Redesigning a minibinder for a Clostridium polyamine aminopropyltransferase

The target was a polyamine aminopropyltransferase from Clostridium.

Target sequence: MKPYNYEFIQEEMKKYNSIIDELKLEGCSVCKDEISFKEADGYMCKINQEEIFTRIKLFKDNEFIMEISPREIQGSYHSIKFAKGKVGVVGLGLGYSVQEIAKNSRVDEIIVYEISEEIIDVYNRHFKDNPKIRIINKDAYKAEREKFDFFFVDIYGYEITSKVVEDYKKFNALHEIEEYTFWGVEHFLLSCKYDDLLWIFIPEIWVEMSKKAYESMDMCGLMKSYKPLDDELATSILMEFKPILNEL

Starting binder sequence: VVHSESDKERMRYAERVYDYVRDRLEREGDKAKLARLNELFAELRRLYDEGSERPIRVLVLEFVEEQSKL

Predicted structure:
């Protein structure tokens, strides 16, 4: 079951490796390396496969920005599938999420906010123009107010922090957003205690995405390797969300 | 009365809280608290069905807060 079945991940890695080449620009680079699926880790679980794959990494100013890997593919999957109508995306990266969202027949247009002109240049060297996709070279926090059916903040690492709460506030104040998501929301929500979640108005889309991620891991026999966020961290972030989500 | 999708989502949340607390109180056998829970939820349901000048969001949060004292 996608996104945790092994064949899906292999197919996605092969596809994006055939599109994206190594590249070195002033201040920005794309590098590839080989790693086993077993060593790479998935999104919330281990991929127990010995096979080697080529992962694709983006660097800016010698700092790691993001990668296309099993974790990124699995972590983006439900946001891609739930996207609809006018979509806003914060962060371009190598373009995985944006390209896959554009393939969703329910999506009419995508506005992508990317602050780095160099990252946009890298993206444009690998992907042809798509009429659904408009990339705006701007600080997402300073964007002009828009109305979005779906908004996806794609700038977080696997270990989420209270920044997800701050950004939720800022982007919902800046824009009119029907459905808000962020990379890592399933990991966050599944790490929270059920009794705590009950007293907080959790967006139904976050619940549904988390449920589907759990079901896919379970159907693929991966729950034995499931490891949540630190309990105190998850609880702390949830308690910061509480007054905001309840709109106190 | 016609409710927005946001208000419907808020009411579904209130229903989940009610179901959870009701099930707990039934297991505990606390008739007085169960009667109070049912009273609180019936009032919320009535205001929702009739329409209220107060936002549904606020009515739901008041319900969640009041039942949390049980």
């Amino acid at each position: 079951m996608k996104p945790y079945n092994y064949e899906f991940i292999q197919e996605e890695m092969k596809k994006y490796n055939s599109i994206i080449d190594e590249l070195k620009l002033e201040g920005c680079s794309v590098c590839k390396d080989e790693i086993s699926f077993k060593e790479a880790d998935g999104y919330m679980c281990k991929i127990n496969q010995e096979e080697i794959f080529t992962r694709i990494k983006l660097f800016k100013d010698n700092e790691f920005i993001m990668e296309i890997s099993p974790r990124e593919i699995q972590g983006s999957y439900h946001s891609i599938k739930f996207a609809k109508g006018k979509v806003g995306v914060v962060g371009l990266g190598l373009g995985y999420s944006v390209q896959e969202i554009a393939k969703n027949s329910r999506v009419d247009e995508i506005i992508v906010y990317e602050i780095s002109e160099e990252i946009i240049d890298v993206y444009n060297r690998h992907f042809k123009d798509n009429p659904k996709i408009r990339i705006i070279n701007k600080d997402a926090y300073k964007a002009e107010r828009e109305k979005f059916d779906f908004f996806f903040v794609d700038i977080y690492g696997y270990e989420i922090t209270s920044k997800v709460v701050e950004d939720y506030k800022k982007f919902n104040a800046l824009h009119e957003i029907e459905e808000y998501t962020f990379w890592g929301v399933e990991h966050f929500l599944l790490s929270c205690k059920y009794d705590d979640l009950l007293w907080i108005f959790i967006p139904e889309i976050w619940v549904e995405m988390s449920k589907k991620a759990y079901e896919s891991m379970d159907m693929c026999g991966l729950m034995k390797s499931y490891k949540p966020l630190d309990d105190e961290l998850a609880t702390s972030i949830l308690m910061e969300f509480k007054p905001i989500l309840n709109e106190l | 009365v016609v409710h927005s999708e946001s208000d419907k989502e808020r009411m579904r949340y209130a229903e989940r809280v009610y179901d959870y607390v009701r099930d707990r109180l039934e297991r505990e056998g606390d008739k007085a608290k169960l009667a109070r829970l049912n009273e609180l939820f019936a009032e919320l349901r009535r205001l929702y069905d009739e329409g209220s000048e107060r936002p549904i969001r606020v009515l739901v949060l008041e319900f969640v807060e009041e039942q949390s004292k049980l």

All structures and changes in binding described here were predicted by a computational model, not measured.

The first trial changed the binder's Glu9 to Met, Arg12 to Ala, Arg16 to Gln and Arg57 to Pro. Glu9 had touched the target's Phe201 and Glu204, Arg12 and Arg16 had formed salt bridges with Glu204, and Arg57 had formed one with target Glu247. The variant scored far below the starting design, which remained the baseline. The model could not place it reliably, so its contacts were unknown. Removing three salt bridges and putting proline in a helix were both plausible causes.

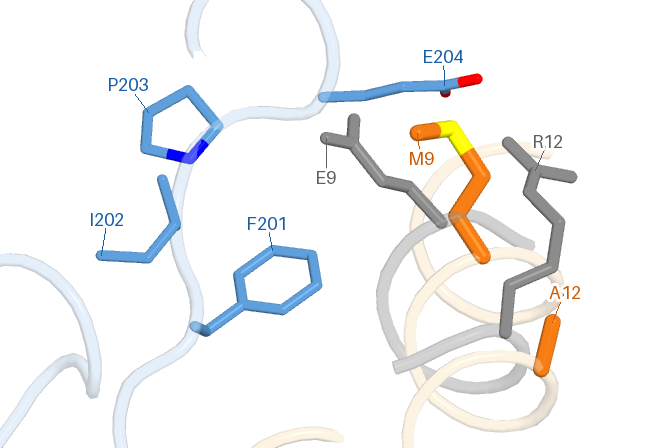
Glu9 to Met and Arg12 to Ala near target Phe201 and Glu204, with old side chains gray, new ones orange and target residues blue. Only one of the repeated predictions is pictured each time, with dashes for its possible hydrogen bonds; the description keeps to bonds found in a majority of the models.

The second trial combined Glu9 to His, Arg12 to Lys, Val17 to Glu and Leu61 to Val. The first two residues had faced target Glu204, Val17 had rested against target Leu198 and Trp199, and Leu61 against Asn246. By the model, this design was much less likely to bind. No dependable complex emerged, perhaps partly because a charged glutamate suited the greasy patch opposite position 17 poorly.

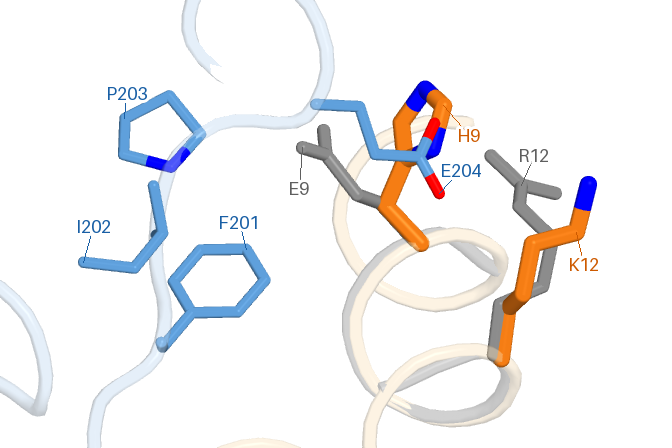
Glu9 to His and Arg12 to Lys, overlaid on the baseline pose near target Phe201 and Glu204.

Next came Tyr13 to Gly and Val21 to Ile, both in the binder's first helix. Tyr13 had lain against target Ile200 and Phe201 and hydrogen bonded to the backbone from Leu198 to Ile200, while Val21 had only grazed Trp199. The pair scored far below the baseline, with no clear binding arrangement. Glycine was the likelier culprit, since it removes the ring and tends to loosen helices.

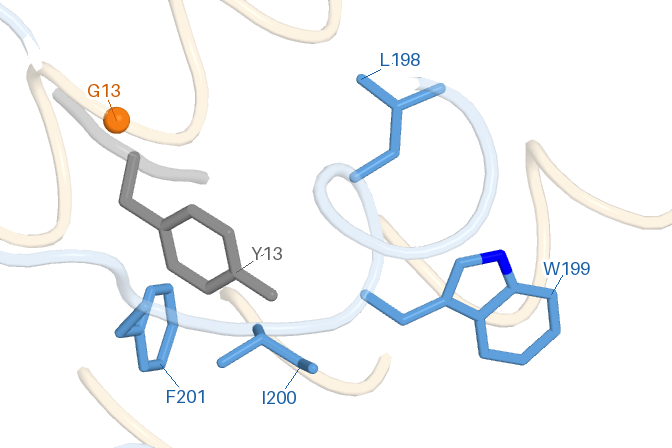
Tyr13 to Gly beside target Leu198, Trp199, Ile200 and Phe201.

The fourth trial made one replacement, Glu9 to Lys. The glutamate had touched target Phe201 and hydrogen bonded to the backbone of Glu204, close to that residue's negative charge. The variant scored about level with the baseline and was not kept. Lys9 still reached Phe201 and formed salt bridges with target Glu178 and Glu179, which may have offset its lost contacts with Glu204.

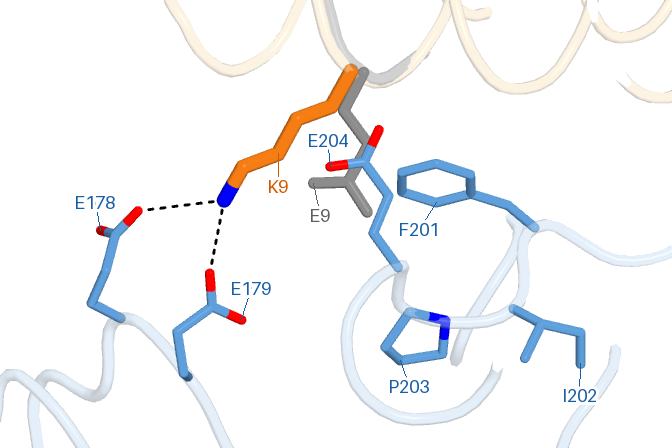
Glu9 to Lys among target Glu178, Glu179, Phe201 and Glu204.

Arg10 to Asn was also tried alone. The arginine had leaned on target Phe201, hydrogen bonded to the backbone of Leu245 and paired with Glu247. This binder was less likely to bind, by the model. Its placement was uncertain, but a short polar side chain probably could not cover Phe201 as arginine had.

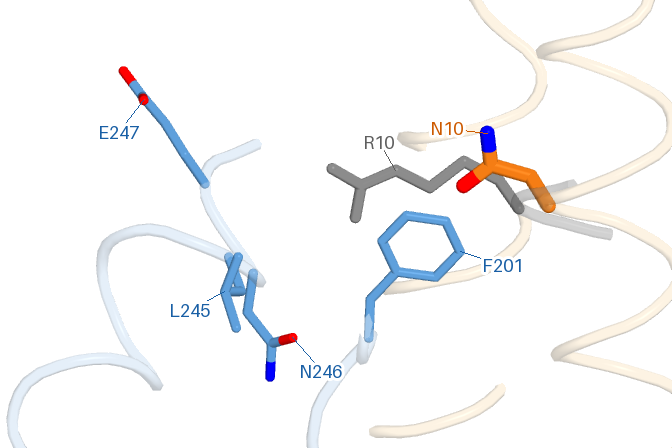
Arg10 to Asn near target Phe201, Leu245 and Glu247.

The sixth trial changed Glu9 to Asn, again at the contact with target Phe201 and Glu204. It scored below the baseline and gave no trustworthy structure. Since lysine had been tolerated, losing the negative charge seemed an unlikely explanation, and asparagine may simply have been too short.

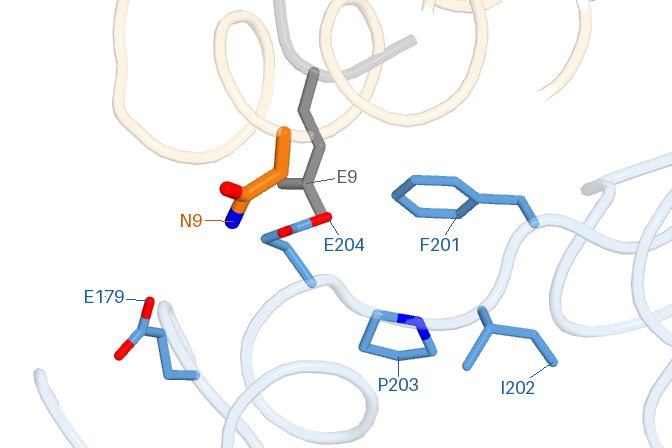
Glu9 to Asn near target Glu179, Phe201 and Glu204.

The seventh trial brought together Glu9 to Leu, Arg16 to Glu, Tyr20 to Phe and Leu61 to Ile. Glu9 and Arg16 had contacted target Glu204, and Leu61 had met Asn246. Tyr20 had sat against target Tyr194 and Leu198, with a hydrogen bond to Asp195. The result scored far below the baseline. Its contacts could not be read, though Glu16 would be expected to repel Glu204, and Phe20 lacked tyrosine's hydrogen-bonding hydroxyl.

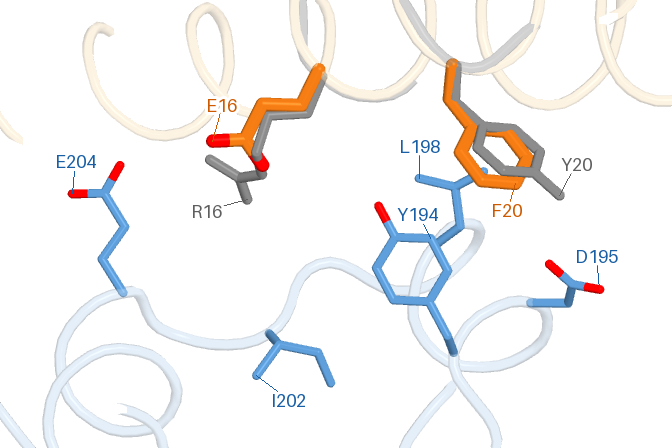
Tyr20 to Phe and Arg16 to Glu, overlaid on the baseline pose near target Tyr194, Asp195, Leu198 and Glu204.

In the eighth trial, the replacements were Arg16 to Lys, Tyr20 to Lys, Val21 to Ser and Gln67 to Met. On the target, Arg16 had paired with Glu204, Tyr20 had covered Tyr194 and Leu198, and Gln67 and, faintly, Val21 had touched Trp199. The model judged binding much less likely and settled on no arrangement. Trading a ring and a valine for polar side chains may have stripped away useful hydrophobic surface.

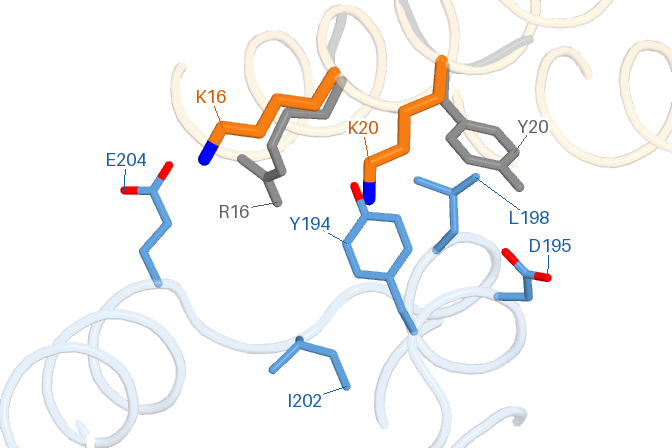
Tyr20 to Lys and Arg16 to Lys, overlaid on the baseline pose near target Tyr194, Leu198 and Glu204.

The ninth trial paired Arg10 to Leu with Val17 to Trp. Arg10 had reached target Phe201, Leu245 and Glu247, and Val17 had fitted against Leu198 and Trp199. This variant scored far below the baseline and could not be positioned with confidence. Tryptophan may have been too bulky for valine's space, although its effect could not be separated from that of Leu10.

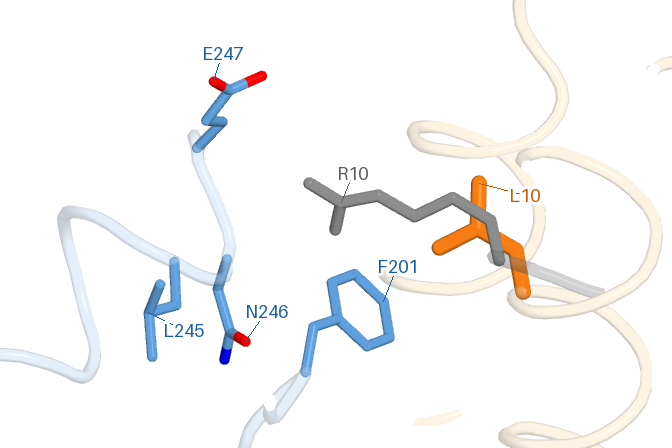
Arg10 to Leu near target Phe201, Leu245 and Glu247.

The tenth trial changed Arg12 to Gln, Val21 to Ile, Arg57 to Lys and Leu61 to Asp. These residues had faced target Glu204, Trp199, Glu247 and Asn246, respectively. Binding was far less likely, by the model, and the interface was unresolved. Gln12 could not keep a salt bridge, and Asp61 probably brought an unwelcome negative charge near Glu247.

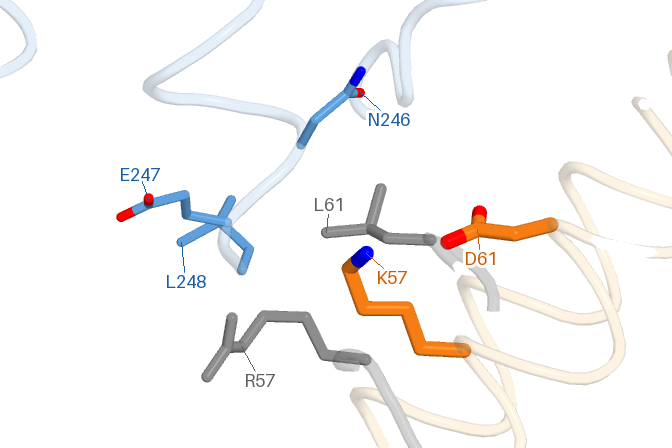
Arg57 to Lys and Leu61 to Asp beside target Asn246, Glu247 and Leu248.

Another trial combined Glu9 to Val, Arg16 to Ile, Arg57 to Lys and Val64 to Ala. Glu9 and Arg16 had engaged target Glu204, Arg57 had held Glu247, and Val64 had touched Trp199. The design scored far below the baseline. With no reliable structure, possible causes included the missing Arg16 salt bridge and thinner coverage of Trp199.

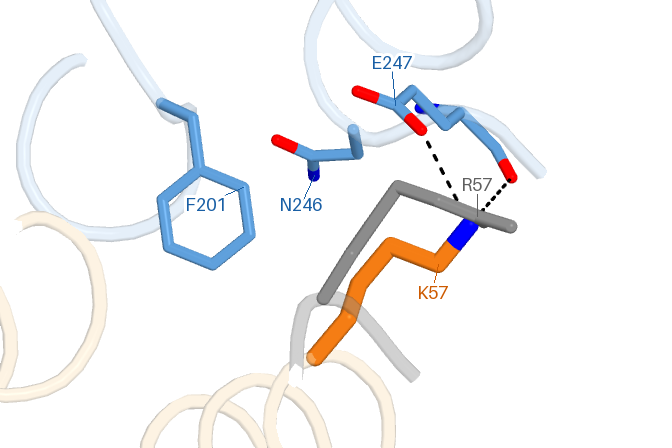
Arg57 to Lys near target Phe201, Asn246 and Glu247.

The twelfth trial took Glu9 to Lys, Arg10 to Lys, Val21 to Ala and Arg57 to Asn. Glu9 and Arg10 had shared target Phe201, both arginines had paired with Glu247, and Val21 had skimmed Trp199. It too scored far below the baseline, and its contacts were uncertain. Because Lys9 alone had made little difference, suspicion fell on the other three replacements or on the combination.

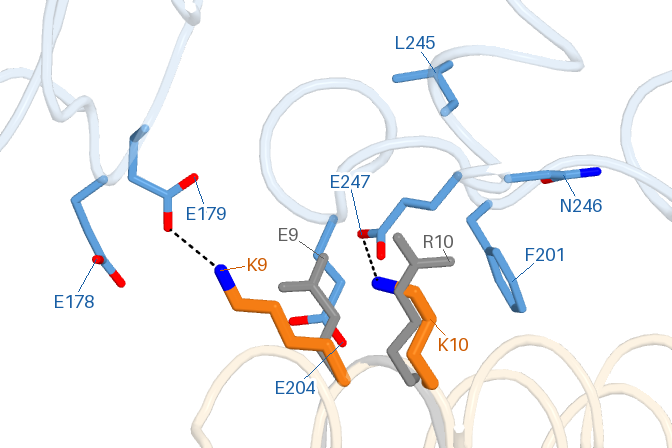
Glu9 to Lys and Arg10 to Lys near target Glu178, Glu179, Phe201 and Glu247.

The thirteenth trial changed Ser68 to Arg in the binder's third helix, where the serine had made no lasting contact with the target. The variant was far more likely to bind, by the model, and became the new baseline. Arg68 lay against target Trp199. Its length probably let it span a gap that serine could not, and arginine's flat, positively charged tip is well suited to a tryptophan ring.

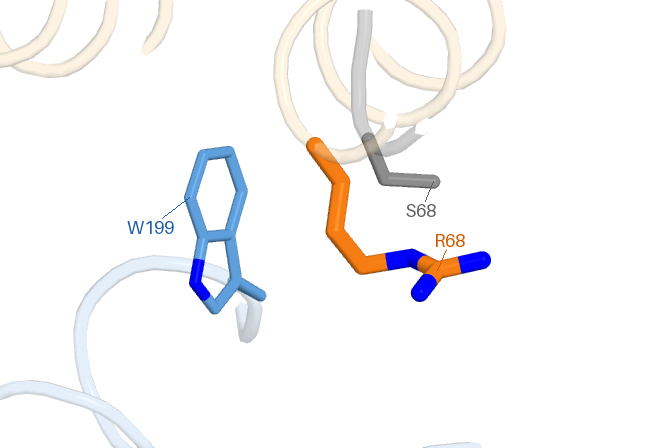
Ser68 to Arg beside target Trp199.

With Arg68 in place, the next trial changed Tyr13 to His and Leu61 to Ala. In this baseline, Tyr13 touched target Ile200 and Phe201 and hydrogen bonded to the backbone of Leu198 and Ile200, while Leu61 met Asn246. The pair scored above the baseline and was carried forward. His13 preserved those tyrosine contacts, and Ala61 touched target Leu248 instead of Asn246. Elsewhere, binder Arg10 settled against target Glu247, and binder Val21 against Trp199. The smaller side chains may have allowed a closer fit, though neither was tested alone.

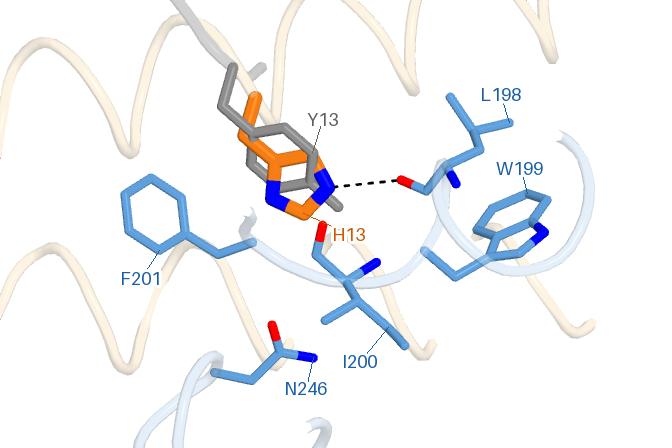
Tyr13 to His beside target Leu198, Trp199, Ile200 and Phe201.

The fifteenth trial changed Glu9 to Gln, Arg10 to Phe, Ala61 back to Leu and Gln67 to Thr. On the target, Glu9 had touched Phe201 and Glu204, Arg10 had engaged Phe201, Leu245 and Glu247, Ala61 had met Leu248, and Gln67 by now only brushed Trp199. This design scored above the baseline, and all four replacements were kept.

Gln9 retained the glutamate's contacts without setting a negative charge beside target Glu204. Phe10 touched only Phe201, Leu61 reached both Asn246 and Leu248, and Thr67 stayed marginal. Binder His13 lost its hydrogen bonds to the target backbone, Arg57 traded close packing with Glu247 for a hydrogen bond to its backbone, and binder Glu5 came near the like-charged Glu204. Charge relief at position 9 and better nonpolar packing may have outweighed the losses, but no single replacement could be credited.

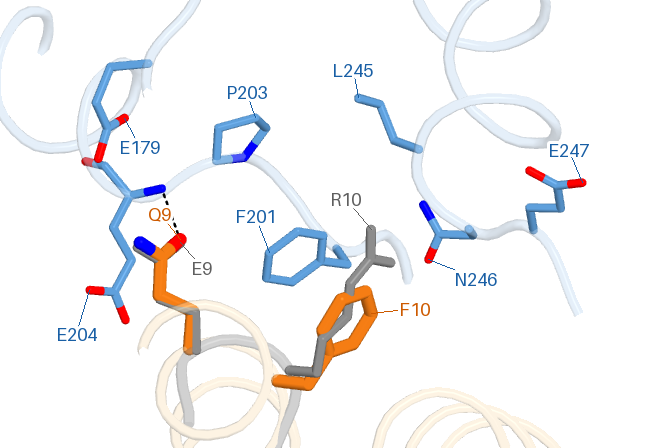
Glu9 to Gln and Arg10 to Phe near target Phe201, Glu204, Leu245 and Glu247.

That design was the best overall and, by the model, far more likely to bind than the start. It carried Gln9, Phe10, His13, Thr67 and Arg68.

Final binder sequence: VVHSESDKQFMRHAERVYDYVRDRLEREGDKAKLARLNELFAELRRLYDEGSERPIRVLVLEFVEETRKL

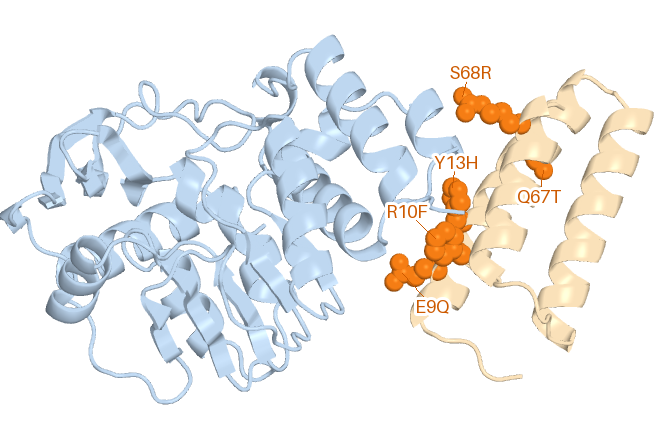
The final complex, with the target pale blue, the binder pale orange and side chains that differ from the start as orange spheres.

The predictions favored a binder that surrounded target Trp199 and Phe201. Binder valines at 17, 21 and 64 met Trp199, joined by a long arginine at 68, the only replacement shown to help on its own. Around Phe201, the favored design had glutamine at 9 and rings at 10 and 13. It also retained Tyr20 against target Tyr194 and Leu198, positive charges at 12 and 16 for Glu204, and Arg57 and Leu61 along the target's tail from Asn246 to Leu248.

The predictions disfavored short asparagine at binder positions 9 and 10. Less certainly, because these came in combinations, they argued against glycine at 13, proline at 57, acids at 16, 17 or 61, a bulky ring at 17, and giving up the salt bridges to target Glu204.